Editing an antibody Fv against a bacterial S4 domain protein

The target was an RNA-binding S4 domain-containing protein from bacteria. Its site combined part of a helix, a short stretch of strand and the neighbouring loops.

Target sequence: MSRLYNVDFLPQRHGDTEFIELLRAMIKLDQFLKLMGVAATGGQAKVMIQGGEVEVNGELETRRKRQLAEGDKVTVDGQTFEVNYDELNDD

Starting Fv: VH: QVQLVQSGAEVKKPGASVKVSCKAFGYTSTDYMIHWVRQAPGQGLEWVGWILHDSPVTNYAQKFQGRVTMTRDTSISTAYMELSRLRSDDTAVYYCARLDLEGPSPNAMDYWGQGTMVTVSS VL: DIQMTQSPSSVSASVGDRVTIACRASQSISNHLNWYQQRPGKAPQLLIYAASSLQSGVPSRFSGSGSGTDFTLTINSLQPEDFATYYCQQSYTKSVTFGGGTKLEIK

A model of the two together, with the target as the first chain:
């Protein structure tokens, strides 16, 4: 079951509005760490990010609310996770 | 408006410890860290370390590792820096500065305290 | 640690002059470079973040440029209040490093 976004392939009634809403609802870094099972709780994700344990695209990221784009690479503990909205939207 | 107010000037003898406080006013978010930066008379800025507000996570400059301890009391929005085994070259103004982790100027120290003069002399 | 080297260490200039201050990092720091102004007897104040973004309330005569290892702060049409010491600071790693400072003096 898709959980994150309505996709552009639906018949357009308010297609620009739905696309804008999809962009506004992009997954945040702390949400991503929880979803991928890297952090058990939001509080754990927050501490990991703000404590400097997380990189996005090879650069230190301390903003837990950083919005992630398709193809962004999140690195924690030497492991890299790629953001793929098709996989995030799969049930 | 955001304001950082530090404790008053201290005069210490070599070998003693000093604990400087930094109280935050006017900021409702808990998503920040407090940096400590010192400046010896006539010298540049030297980073000492930082502490997160919402957890006791710290990061110290290697030069101070083993002599500095940073703590905070979230109930009164106050950060502390304690420097032990003081020596004369620790004489400096010690600043606290806020970094807003979710603010518009990411990774920058946007508000600074007034500074605390610590003098170490025999 | 990433070393930050500022040049010149001091500069004399007159009101109305244009001044450029340089900052070099010992390795690439992308655009993760901040500039601070410190007036005599005062705490530092943030001027520029992310290499070129002006902090709120900072006059437009201040500008920053550069990426990678080489950065500049430019002050156009100096005002009396601009005579101060300027510091660069890298925010690329979780450990922070300041440049040595550039003192801007009135001629």
């Amino acid at each position: 079951m898709s959980r994150l976004y309505n996709v552009d392939f639906l018949p357009q009634r308010h297609g620009d509005t739905e696309f804008i809403e999809l962009l506004r609802a992009m997954i945040k870094l702390d949400q991503f760490l929880k979803l991928m099972g890297v952090a058990a709780t939001g509080g754990q994700a927050k501490v990991m990010i703000q404590g400097g344990e997380v990189e996005v695209n090879g650069e230190l990221e301390t903003r837990r609310k950083r919005q992630l784009a398709e193809g962004d690479k999140v690195t924690v503990d030497g492991q890299t996770f790629e953001v793929n909205y098709d996989e995030l939207n799969d049930d | 408006q955001v304001q950082l107010v530090q404790s008053g000037a201290e005069v210490k003898k070599p070998g003693a410890s000093v604990k400087v406080s930094c109280k935050a006013f006017g900021y409702t978010s808990t998503d920040y860290m407090i940096h400590w930066v010192r400046q010896a008379p006539g010298q540049g800025l030297e980073w000492v370390g930082w502490i997160l507000h919402d957890s006791p996570v710290t990061n110290y400059a290697q030069k101070f590792q083993g002599r500095v301890t940073m703590t905070r009391d979230t109930s009164i929005s106050t950060a502390y820096m304690e420097l032990s085994r003081l020596r004369s070259d620790d004489t400096a103004v010690y600043y606290c500065a806020r970094l807003d982790l979710e603010g518009p100027s990411p990774n920058a120290m946007d508000y600074w305290g007034q500074g605390t003069m610590v003098t170490v002399s025999s | 640690d990433i070393q930050m080297t500022q040049s010149p260490s001091s500069v004399s200039a007159s009101v109305g002059d244009r001044v450029t201050i340089a900052c070099r990092a010992s390795q690439s720091i992308s655009n993760h470079l901040n500039w601070y102004q410190q007036r005599p007897g005062k705490a530092p104040q943030l001027l520029i973040y992310a290499a070129s973004s002006l902090q709120s309330g900072v006059p437009s005569r201040f500008s920053g440029s550069g990426s990678g290892t080489d950065f500049t702060l430019t002050i156009n049409s100096l005002q009396p209040e601009d005579f101060a010491t300027y510091y660069c600071q890298q925010s690329y790693t979780k450990s922070v490093t300041f440049g040595g400072g550039t003192k801007l003096e009135i001629k």

All structures and binding changes here were computed, and none was measured in the lab. Numbering runs sequentially along each chain, without an antibody scheme. Binder residues are marked heavy or light, and unmarked residues belong to the target.

In the starting model, heavy D31 formed salt bridges with K46 and R64, and heavy D54 also paired with K46. Heavy W50, L52 and L101 lay against the target helix around Q50 and G51. CDR-H3 followed the loop from T62 to K65, while the light chain met E59.

The first step was heavy N107Q, in CDR-H3. Predicted affinity fell relative to the starting design, which remained the running best. The asparagine had hydrogen-bonded to T62. Glutamine carries the same amide one carbon farther out and may have fitted poorly in this version of the loop, but the variant could not be placed reliably enough to tell.

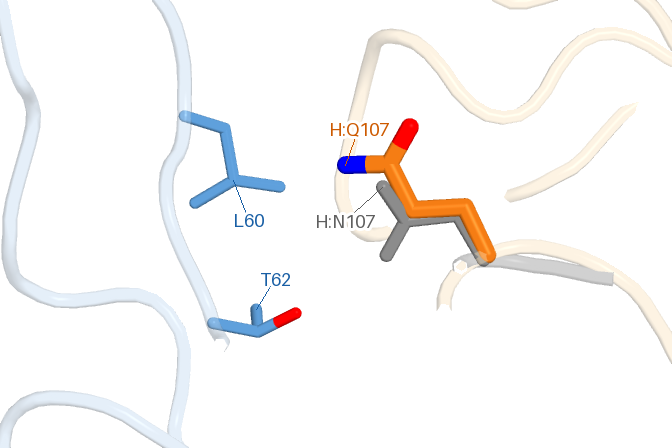
Heavy N107Q is overlaid on the earlier pose near L60 and T62, with the old side chain gray, the new one orange and target residues blue. Dashes in these pictures mark polar contacts in a single prediction; a bond that most other predictions lack is treated as absent in the text.

The next step, heavy E102Q in CDR-H3, appeared to impair modelled binding and was dropped. The glutamate had rested against R63 and K65 and hydrogen-bonded to the backbone of R64. The variant's pose was uncertain, but glutamine is nearly the same size, which suggested that negative charge mattered beside this basic loop.

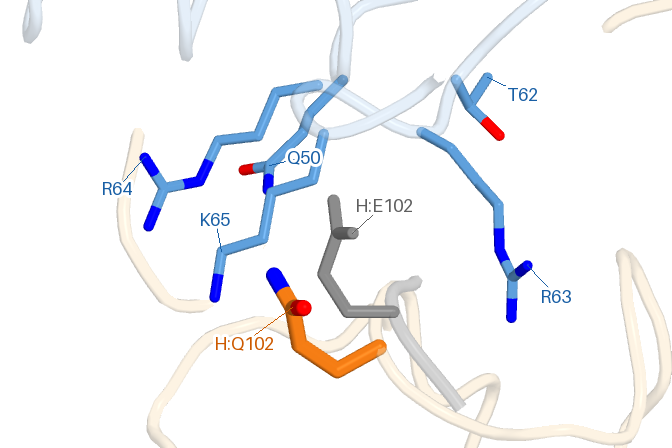
Heavy E102Q is overlaid on the earlier pose beside R63, R64 and K65.

After heavy D31P/E102R, the binder was predicted to hold the target more loosely than the running best did, and the pair was discarded. Proline removed the CDR-H1 carboxylate that had engaged K46, R64 and Q50, while arginine brought positive charge toward the basic loop. Either could have hurt, and no dependable pose emerged to separate them.

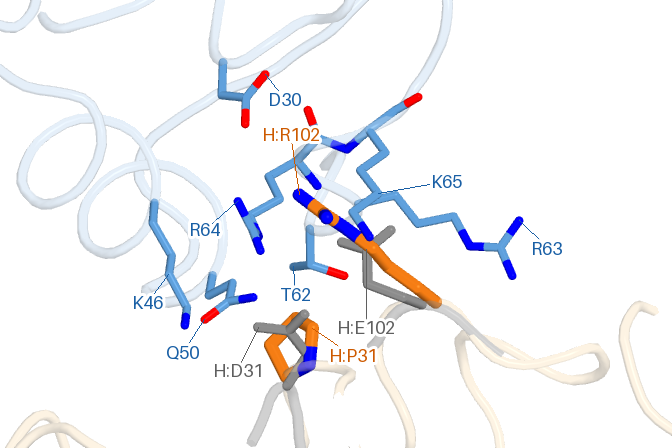
Heavy D31P/E102R is overlaid on the earlier pose among K46, Q50, R63, R64 and K65.

For heavy L99N/N107Q with light V96P, the computed result was a gain, and this variant became the running best. Heavy position 99 and light position 96, both in third CDRs, had no lasting target contact before or after. Heavy Q107 gave up the hydrogen bond to T62 and only grazed L60. Elsewhere, the backbone of heavy L101 bonded to T62, heavy P106 moved from R63 to L60, and light K94 paired with E53, while heavy E102 lost its packing on K65 and heavy G103 its bond to R63. Since heavy N107Q alone had been unfavorable, one or both companions probably helped by reshaping the loops.

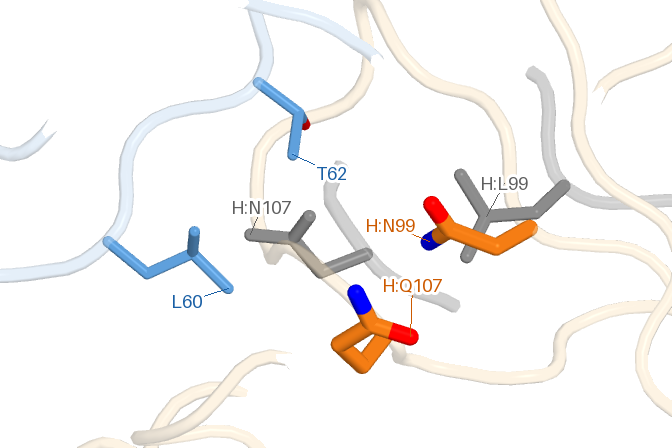
Heavy L99N/N107Q is shown with L60 and T62.

Introducing heavy D100E with light H32K raised predicted binding, and both edits were carried forward. In CDR-L1, the histidine had packed against E59 and hydrogen-bonded to it, whereas lysine made a salt bridge. Heavy position 100 had no steady contact in either form. Heavy E102 gained a bond to the backbone of K65, while the recent contacts of heavy P106 with L60 and light K94 with E53 disappeared. The new charge pair was a plausible cause, although neither edit was tested alone.

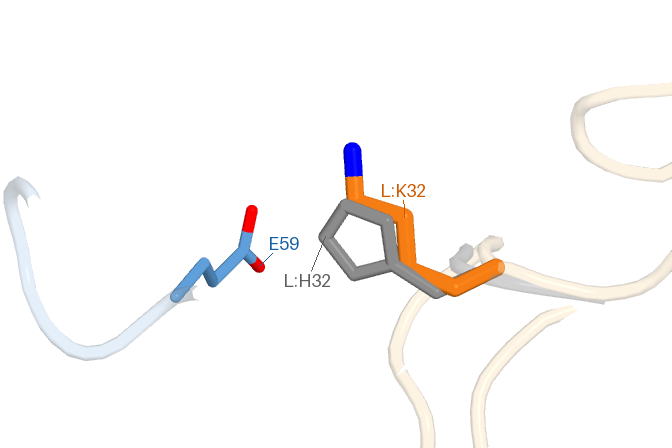
Light H32K is shown beside E59.

Heavy M33K/L52I with light T93N seemed binding-neutral in the prediction, so the running best stood. Lysine at heavy position 33 lost the methionine's faint contact with Q50. Heavy I52 leaned on Q50 as leucine had, and light N93 brushed L60 as threonine had. Added packing of heavy P106 on L60 and light K32 on E59 brought no net benefit.

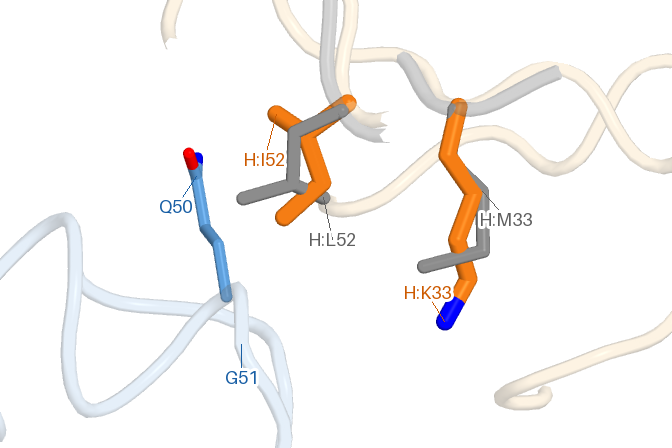
Heavy M33K/L52I is shown with Q50 and G51.

For heavy M33R, in CDR-H1, predicted affinity rose, and the edit joined the running best. Where methionine had scarcely reached Q50, arginine hydrogen-bonded to its backbone. The long side chain and its guanidinium group probably suited an exposed carbonyl there. Lysine had made no such bond, hinting that positive charge alone was insufficient, though it had come with other edits.

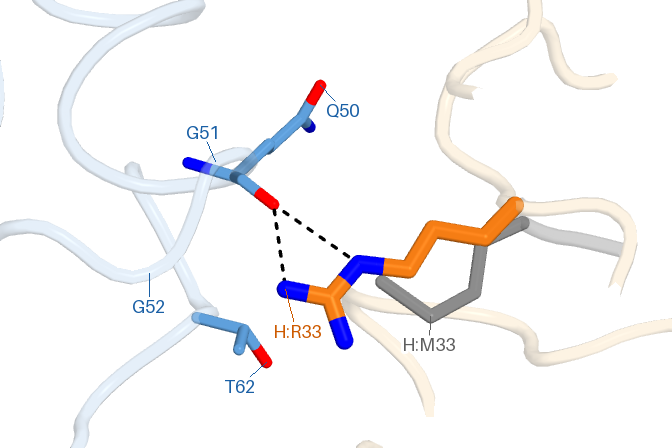
Heavy M33R is shown with Q50, G51, G52 and T62.

Heavy L101Q, in CDR-H3, appeared to weaken computed binding and was not kept. Leucine had packed against Q50 and T62, with a backbone hydrogen bond to the latter. Glutamine retained only the contact with Q50, and heavy E102 shifted its packing from R64 to K65. A polar amide was presumably a poorer partner for the nonpolar part of T62.

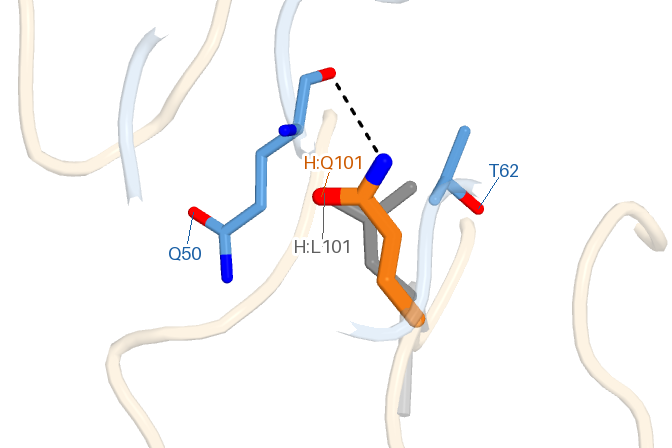
Heavy L101Q is shown with Q50 and T62.

After heavy L101F, the binder was expected to hold the target more tightly, and this became the running best. Phenylalanine packed against both Q50 and T62, and heavy T30 gained a hydrogen bond to K46. As with glutamine, the backbone bond to T62 vanished and heavy E102 shifted toward K65, so hydrophobic packing seemed the likelier difference between the variants. Heavy R33 also lost its bond to Q50, a reminder that a contact can disappear while the design improves.

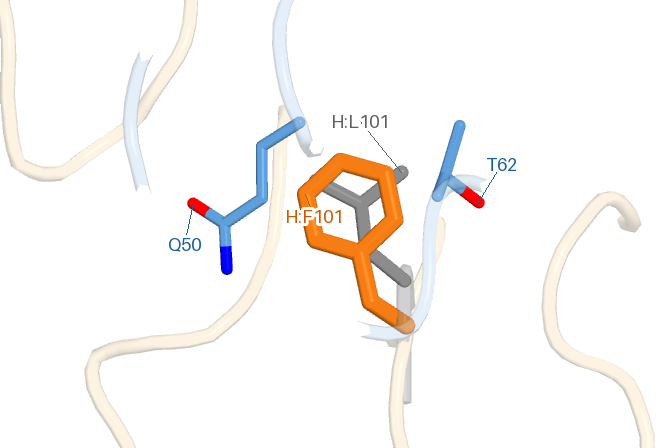
Heavy L101F is shown with Q50 and T62.

For heavy D31H, the result was a large predicted loss relative to the running best, which stayed in place. By this step the aspartate formed salt bridges with K46, R64 and K65 and a hydrogen bond with Q50. Histidine merely skimmed Q50 and R64, and the bonds from heavy T30 to K46 and heavy E102 to K65 went too. A bulkier, mostly neutral ring apparently could not stand in for a carboxylate among these positive charges.

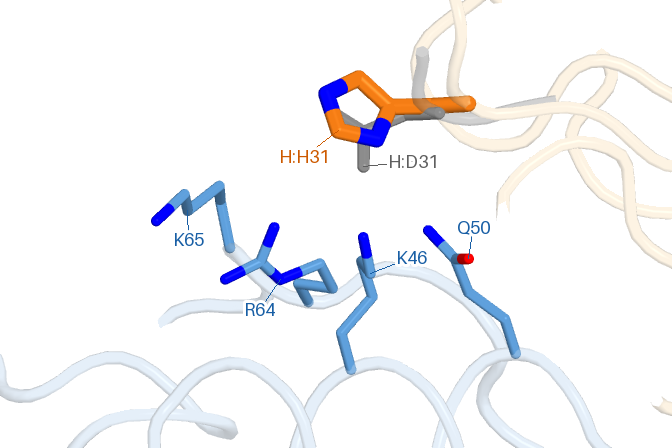
Heavy D31H is shown among K46, Q50, R64 and K65.

Introducing heavy T30Y/D31N lowered modelled binding sharply, and neither edit was kept. Tyrosine traded the threonine's hydrogen bond to K46 for a glancing contact. Asparagine hydrogen-bonded to K46 and Q50 but could form no salt bridges. Heavy E102 lost its contacts with R63 and K65, although heavy G103 regained its backbone bond to R63. Because asparagine resembles aspartate in shape, the result pointed to charge, but the tyrosine may have shared the blame.

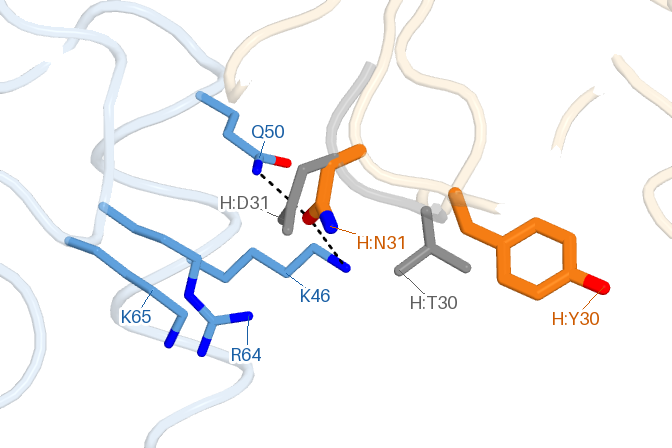
Heavy T30Y/D31N is shown among K46, Q50, R64 and K65.

Heavy D31W/Q107L seemed to hurt predicted binding badly and was set aside. The variant had no trustworthy pose, so its contacts could not be read. The glutamine had only brushed L60 and T62, which made replacing the salt-bridging aspartate with a large neutral ring the more likely cause.

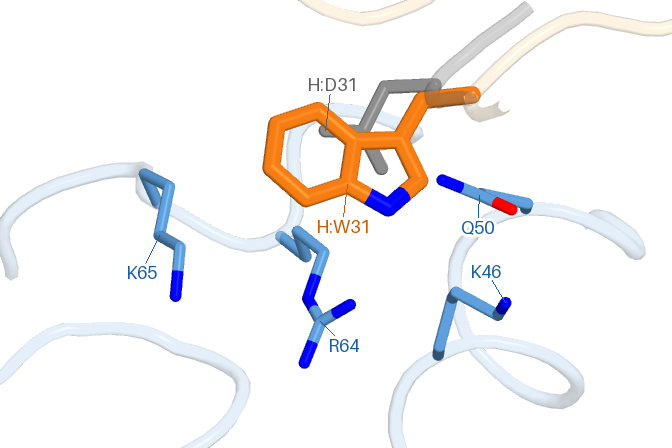
Heavy D31W is shown with K46, Q50, R64 and K65.

For heavy D54Q, in CDR-H2, computed affinity fell, and the aspartate was retained. Glutamine still lay against K46, but the salt bridge was gone. With packing preserved, the loss suggested that K46 favored an acidic partner here as well.

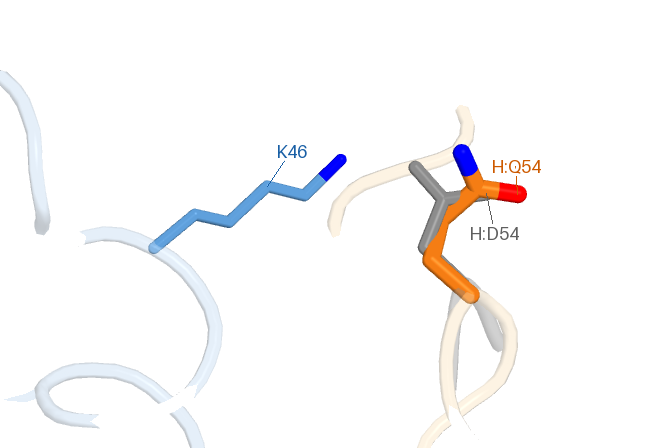
Heavy D54Q is shown beside K46.

Light Y92F, in CDR-L3, appeared to have no real effect on predicted binding and was not adopted. Tyrosine had packed against E59, whereas phenylalanine made only slight contact with E59 and L60. The hydroxyl and the closer packing seemed to contribute little.

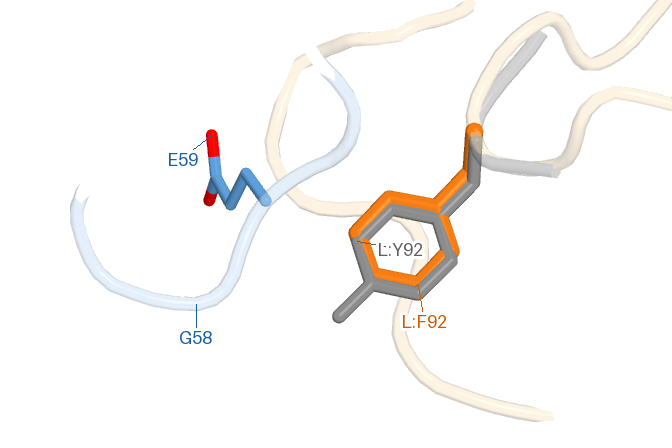
Light Y92F is shown with G58 and E59.

After heavy Q107A, the modelled binder held on about as tightly as the running best, which was left unchanged. Glutamine had been at the fringe of L60 and T62, and alanine made no persistent contact. In this version of CDR-H3, the longer side chain looked dispensable.

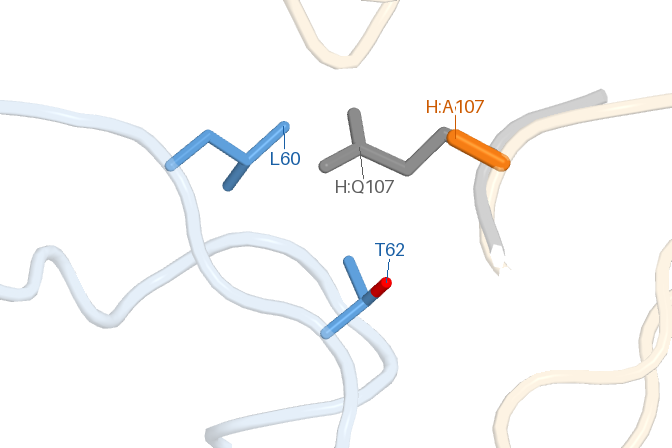
Heavy Q107A is shown with L60 and T62.

The best design overall carried heavy M33R/L99N/D100E/L101F/N107Q and light H32K/V96P. It was predicted to bind far better than the start, with a confidently modelled interface.

Final Fv: VH: QVQLVQSGAEVKKPGASVKVSCKAFGYTSTDYRIHWVRQAPGQGLEWVGWILHDSPVTNYAQKFQGRVTMTRDTSISTAYMELSRLRSDDTAVYYCARNEFEGPSPQAMDYWGQGTMVTVSS VL: DIQMTQSPSSVSASVGDRVTIACRASQSISNKLNWYQQRPGKAPQLLIYAASSLQSGVPSRFSGSGSGTDFTLTINSLQPEDFATYYCQQSYTKSPTFGGGTKLEIK

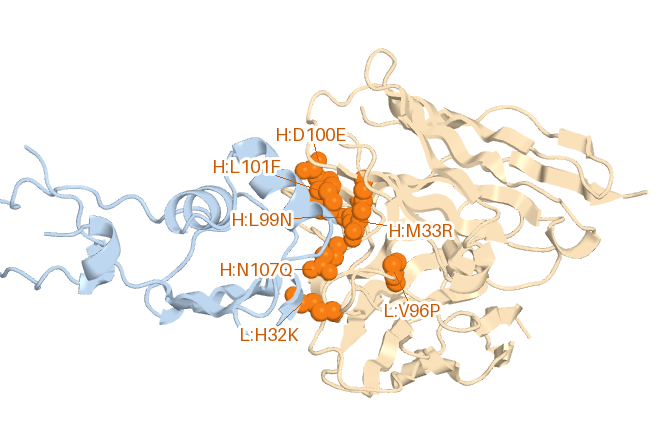
The final complex is shown with the target pale blue, the binder pale orange and the side chains that differ from the start as orange spheres.

Taken together, the predictions favored acidic side chains facing the target's basic patch: aspartate at heavy 31 for K46, R64 and K65, aspartate at heavy 54 for K46, and glutamate at heavy 102 along R63 to K65. They favored phenylalanine at heavy 101 against Q50 and T62, with heavy W50 and L52 covering the nearby helix. Arginine was preferred at heavy 33, and lysine at light 32 was part of a favorable pair of edits, although neither kept a firm contact in the final model. Light 92 tolerated phenylalanine, and heavy 107 tolerated alanine in the final loop. The changes to avoid were a polar amide at heavy 101 and the removal of those interface acids, above all heavy D31.